Student: Which surface does this minibinder cover on its target, a group-specific protein from Paenibacillus?

The target sequence: MFRNFILCNFIPMTPNYLIYVKGLYDNAYNGSRKFPDICLDRDGLLSLDGFQTRFEELWHSYCSEHPTYERDYQFESHYNQLFTPDELGQACQEASWRLFLSWWWQGQIGGKAMLERVSDLYIEEIWRGLDKQLSSLPKVRDSVRYEIIMIYDRPFSHLPMNFGTFHFQTLDALMPVFKKDEIVATILTNIRSSEP

The starting binder: MRIKVELEERDDDDDDDALEALLAILRAFFPDKDDDELLPLLSDYDDDDEGVRIYRHRVYISEEGKRYKYLLEIDYFDDD

Tutor: The binder's second strand pairs with the target's backbone between Arg3 and Asn9. The surrounding target helices offer Tyr69, Tyr73, Trp127 and several acidic side chains. The structures and outcomes here all come from prediction, with no binding measurements behind them.

Student: What does Y76V do?

Tutor: Tyr76, on the binder's third strand, rests against target Tyr69. The mutant outperforms the start in silico and becomes the working design. Valine touches both Tyr69 and Tyr73 of the target, so a compact hydrophobic group may fit better beside those rings.

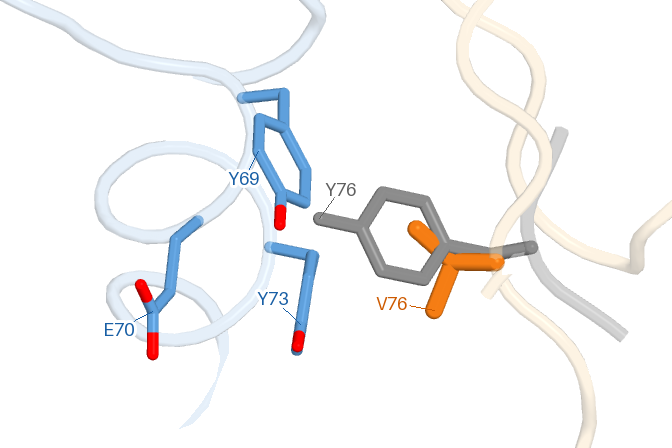
Y76V, with the old side chain gray, the new one orange, and target Tyr69, Glu70 and Tyr73 blue. Only one of the repeated predictions is pictured each time, with dashes for its possible hydrogen bonds; only those that persist from model to model count as bonds in the text.

Student: How about R56F?

Tutor: Binder Arg56, on the second strand, forms a salt bridge with target Glu116 near the similarly charged Lys112. This mutant is a far poorer predicted binder and is dropped. It has no reliable placement, perhaps because phenylalanine cannot complement the acidic surface.

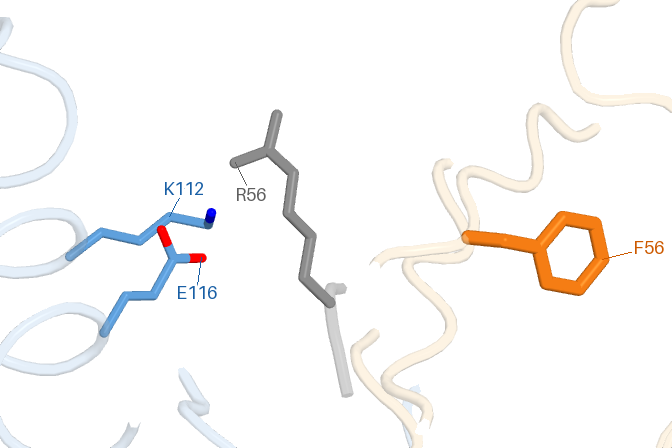
R56F overlaid on the earlier pose, beside target Lys112 and Glu116.

Student: And R58L, further along that strand?

Tutor: Arg58 makes a salt bridge with target Asp120 and backbone hydrogen bonds to Asn9. The change is predicted to boost binding and is kept. Leucine preserves those hydrogen bonds and lies against target Asn9, Ser119 and Ile123, while binder Arg56 switches its salt bridge from Glu116 to Asp120. The design probably benefits from nonpolar packing while that acid still has a partner.

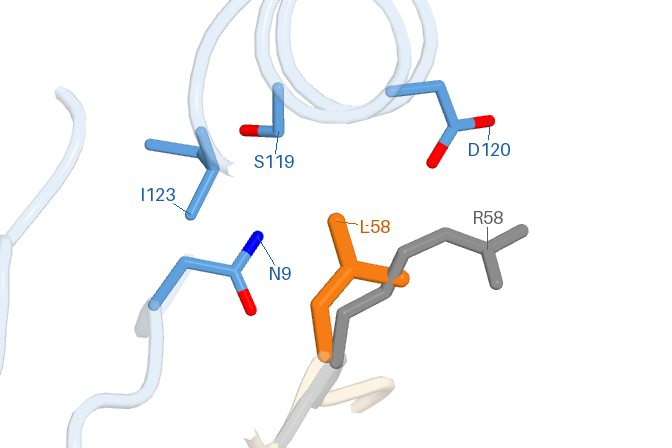
R58L among target Asn9, Ser119, Asp120 and Ile123.

Student: What happens with H57L?

Tutor: Binder His57, between those two positions, leans on target Phe10. The mutant is far inferior by the score, so histidine stays. Leucine still reaches Phe10, but binder Leu58 loses packing and a hydrogen bond with target Asn9. Histidine's flat, polar ring may help align this stretch.

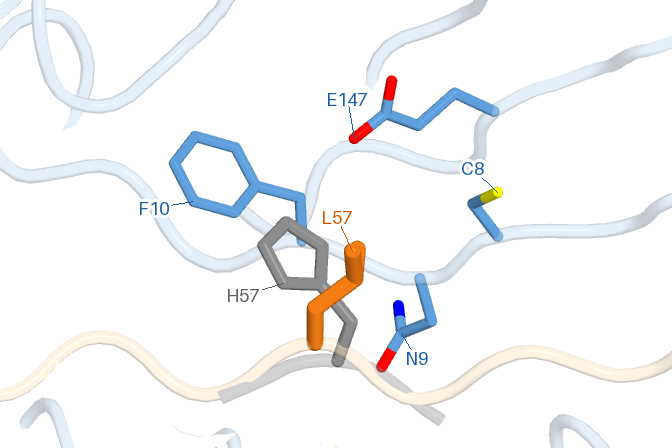
H57L with target Cys8, Asn9, Phe10 and Glu147.

Student: What about E63P?

Tutor: Glu63, late in the binder's second strand, only grazes target Arg3 and Asn4. The mutant underperforms badly in silico and is discarded. Its position on the target is uncertain. Proline restricts the backbone and lacks an amide hydrogen, so it probably distorts the pairing strand.

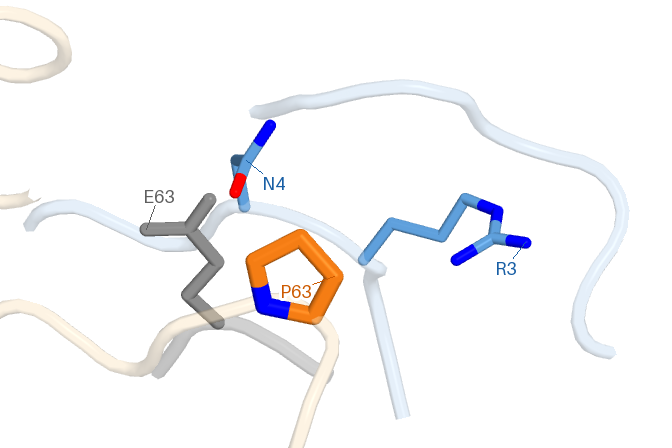
E63P near target Arg3 and Asn4.

Student: How does G65Y fare?

Tutor: Gly65 sits in a binder loop without consistent target contact. Predicted binding diminishes sharply, and glycine is retained. No dependable docking emerges, possibly because the loop needs a backbone shape that glycine adopts easily.

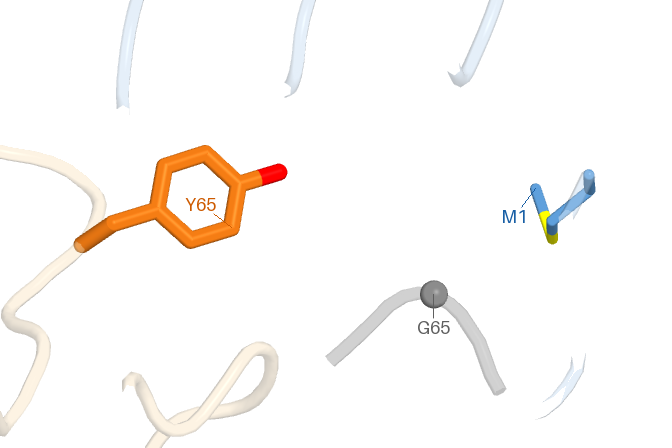
G65Y superimposed on the earlier pose, near target Met1.

Student: And G65F?

Tutor: This replaces the same loop glycine, which has no regular target partner. It too gives a much poorer predicted binder and is set aside. Placement is again uncertain, suggesting that the trouble is bulk or lost flexibility rather than tyrosine's hydroxyl.

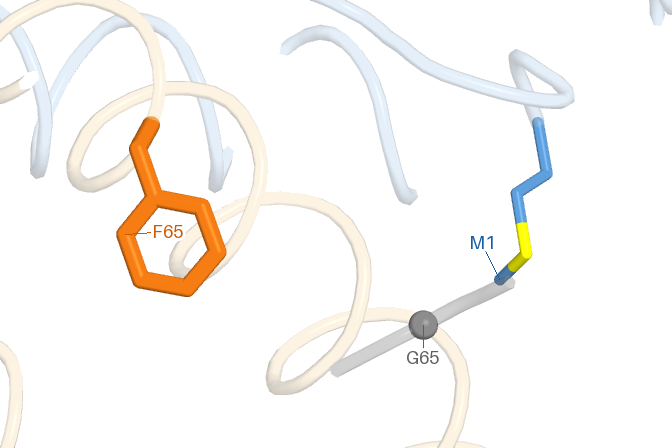
G65F overlaid on the earlier pose, near target Met1.

Student: What does S62E do?

Tutor: Ser62, on the binder's second strand, pairs its backbone with target Phe5 and touches Trp127. The mutant is about level by the score, so the working design keeps serine. Glutamate holds both contacts and reaches target Leu134, but this extra packing seems to add little.

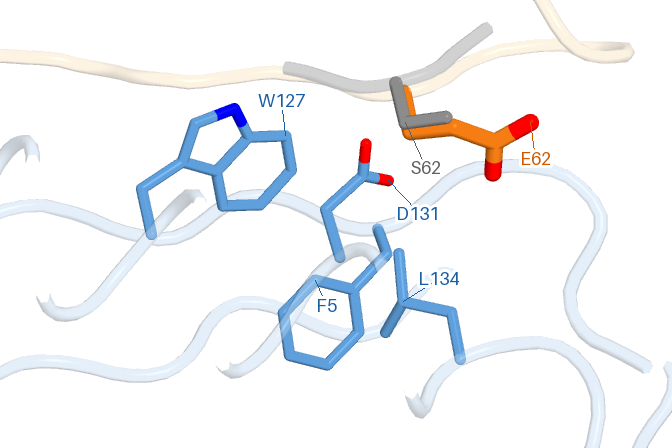
S62E with target Phe5, Trp127, Asp131 and Leu134.

Student: What about F29A, in the binder's first helix?

Tutor: Phe29 nestles against target Cys8 and Arg145. The change is predicted to diminish binding greatly and is not kept. Alanine merely brushes target Tyr69 and Arg145, and binder Ala28 stops packing against Arg145. Removing the ring probably leaves a gap.

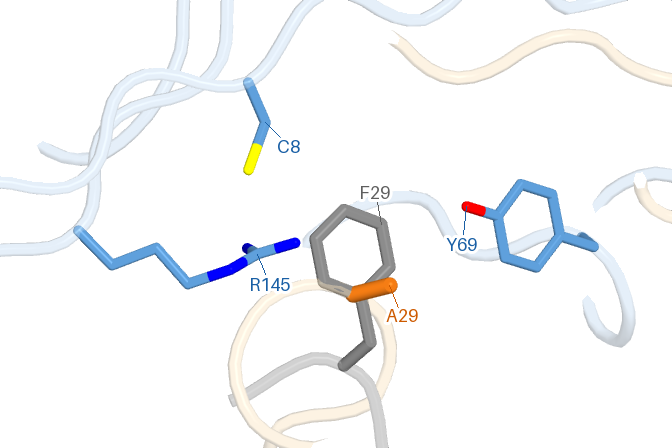
F29A beside target Cys8, Tyr69 and Arg145.

Student: And F29W?

Tutor: This enlarges the ring that meets target Cys8 and Arg145. By the score, the mutant is far inferior, so phenylalanine remains. Tryptophan keeps Cys8 and hydrogen bonds to target Glu147, but gives up Arg145, while binder Ile54 loses target Trp105 and Lys112. The larger ring may shift how the binder sits.

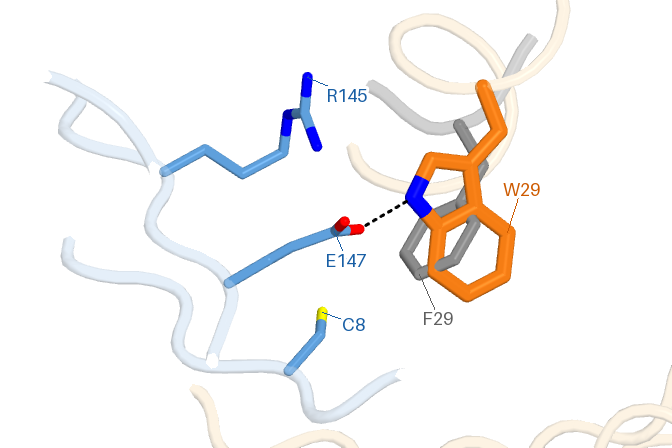
F29W beside target Cys8, Arg145 and Glu147.

Student: How does S62N turn out?

Tutor: Binder Ser62 again starts with its backbone bond to target Phe5 and its contact with Trp127. The mutant is a better predicted binder and becomes the working design. Asparagine retains both and adds a hydrogen bond to target Asp131. Its amide can donate to that acid, whereas glutamate normally cannot and serine may be too short.

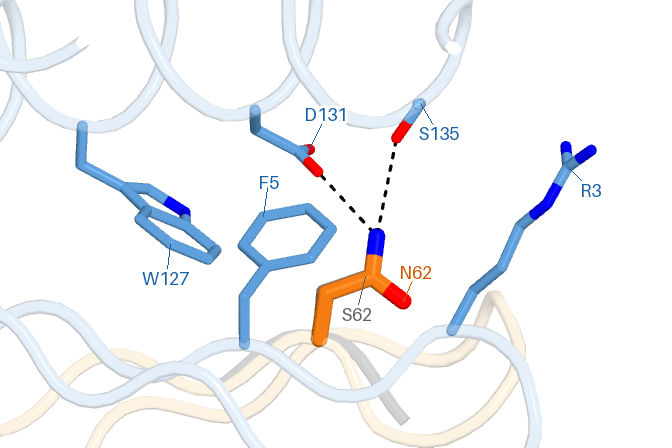
S62N with target Arg3, Phe5, Trp127, Asp131 and Ser135.

Student: What happens with Y55R?

Tutor: Tyr55, on the binder's second strand, lies against target Phe10, Tyr69 and Asp72, hydrogen bonding to the aspartate. In silico the mutant underperforms severely, and tyrosine stays. No trustworthy complex emerges. Arginine could pair with an acid, but presumably cannot replace the aromatic packing.

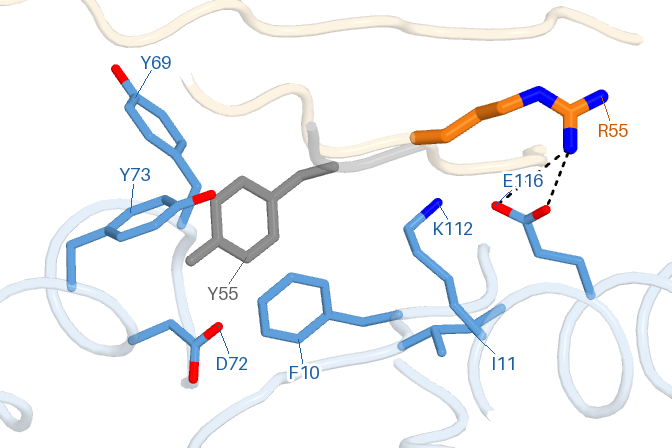
Y55R amid target residues including Phe10, Tyr69, Asp72 and Tyr73.

Student: And R67L?

Tutor: Arg67, on the binder's third strand, forms a salt bridge with target Asp131. The result is a poorer predicted binder, which is dropped. Leucine touches target Trp127 instead, and binder Asn62 loses its backbone bond to Phe5. The new packing apparently cannot repay those polar losses.

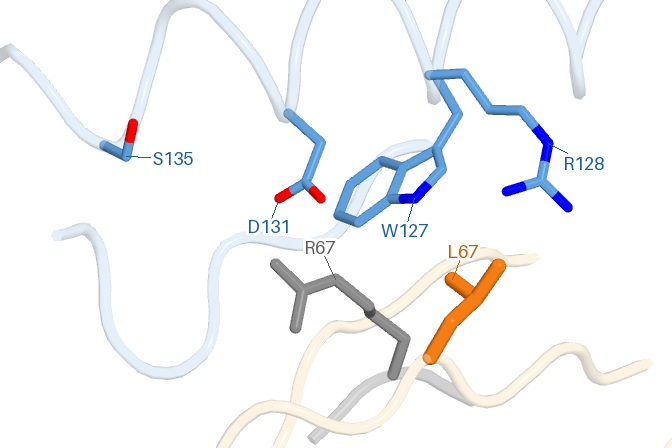
R67L near target Trp127, Arg128, Asp131 and Ser135.

Student: What does E64Q do?

Tutor: Glu64, in a binder loop, shares a backbone hydrogen bond with target Arg3. The change is predicted to diminish binding and is left out. Glutamine makes no lasting contact, and binder His57 loses its bond to the backbone of target Asn9. The negative charge may help hold the loop near Arg3, though the contacts do not establish that.

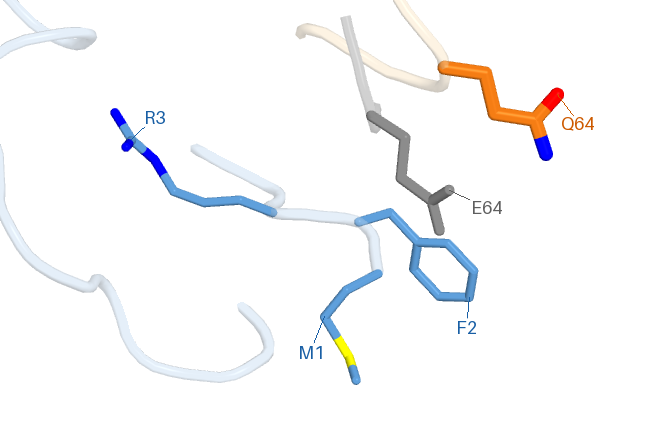
E64Q near target Met1, Phe2 and Arg3.

Student: How about F29R?

Tutor: Binder Phe29 still sits against target Cys8 and Arg145. This mutant underperforms by a wide margin in silico and is discarded. Arginine loses that packing and puts a positive charge near Arg145, where repulsion is likely. Binder Arg56 also loses its salt bridge to target Asp120.

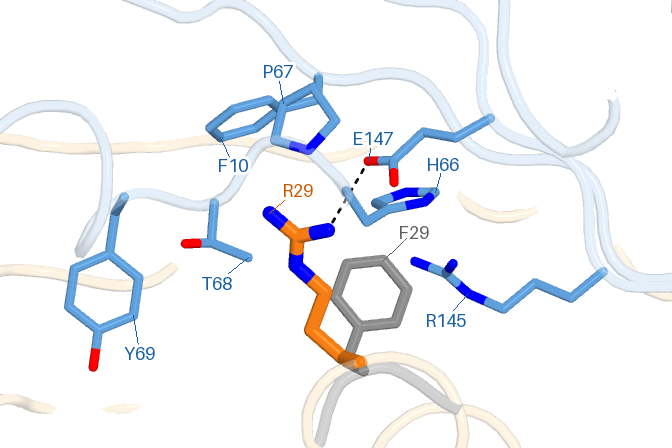
F29R with target residues including Phe10, Tyr69, Arg145 and Glu147.

Student: And R56V?

Tutor: Binder Arg56 now rests on target Glu116 and pairs with Asp120. The mutant is much inferior by the score, so arginine stays. It cannot be placed with confidence. As with phenylalanine here, losing the positive charge is the likely cause.

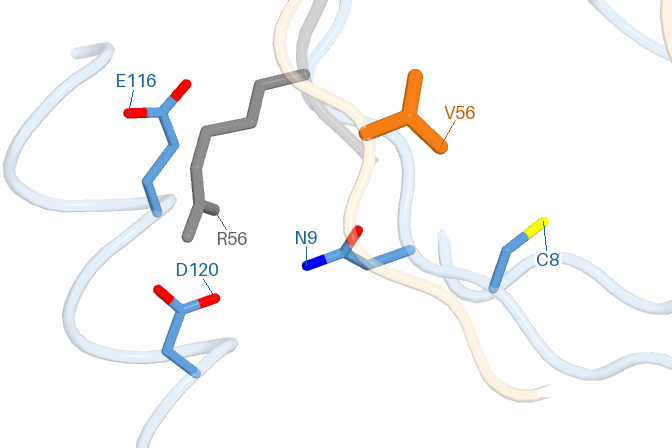
R56V superimposed on the earlier pose, with target Cys8, Asn9, Glu116 and Asp120.

Student: Where does that leave the working design?

Tutor: The best design overall carries Y76V, R58L and S62N. It is a far better predicted binder than the start, with a confidently modelled interface.

Its sequence: MRIKVELEERDDDDDDDALEALLAILRAFFPDKDDDELLPLLSDYDDDDEGVRIYRHLVYINEEGKRYKYLLEIDVFDDD

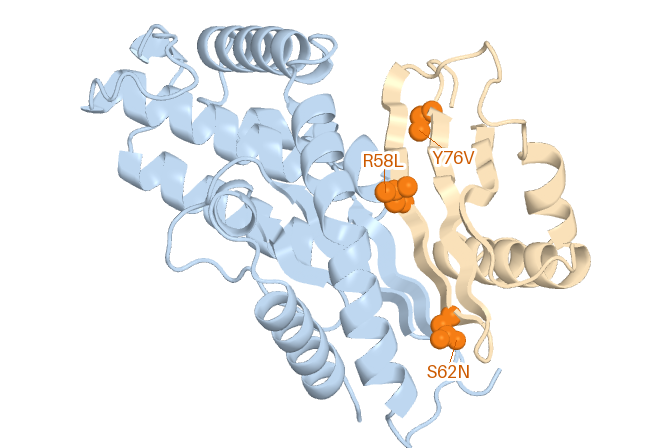
The final complex, with the target pale blue, the binder pale orange and the side chains that differ from the start as orange spheres.

Student: What does this target want from a binder?

Tutor: The predictions favor a strand and adjoining loop whose backbone at binder positions 58, 60, 62 and 64 pairs with target Asn9, Leu7, Phe5 and Arg3. They favor the rings of binder Tyr55 and His57 against target Phe10, and a phenylalanine at position 29 against target Cys8 and Arg145. Modest hydrophobic side chains suit binder positions 58 and 76. For the target's acids, they prefer a positive charge at binder position 56 beside Asp120, and a hydrogen bond donor at 62 plus arginine at 67 beside Asp131.

On the binder, they disfavor hydrophobic replacements for Arg56 or Arg67, removing the rings at 55 or 57, and a smaller, larger or positive residue at 29. They also argue against proline at 63, glutamine at 64 and aromatic rings at 65, where the shape of the chain seems to matter even with little direct contact.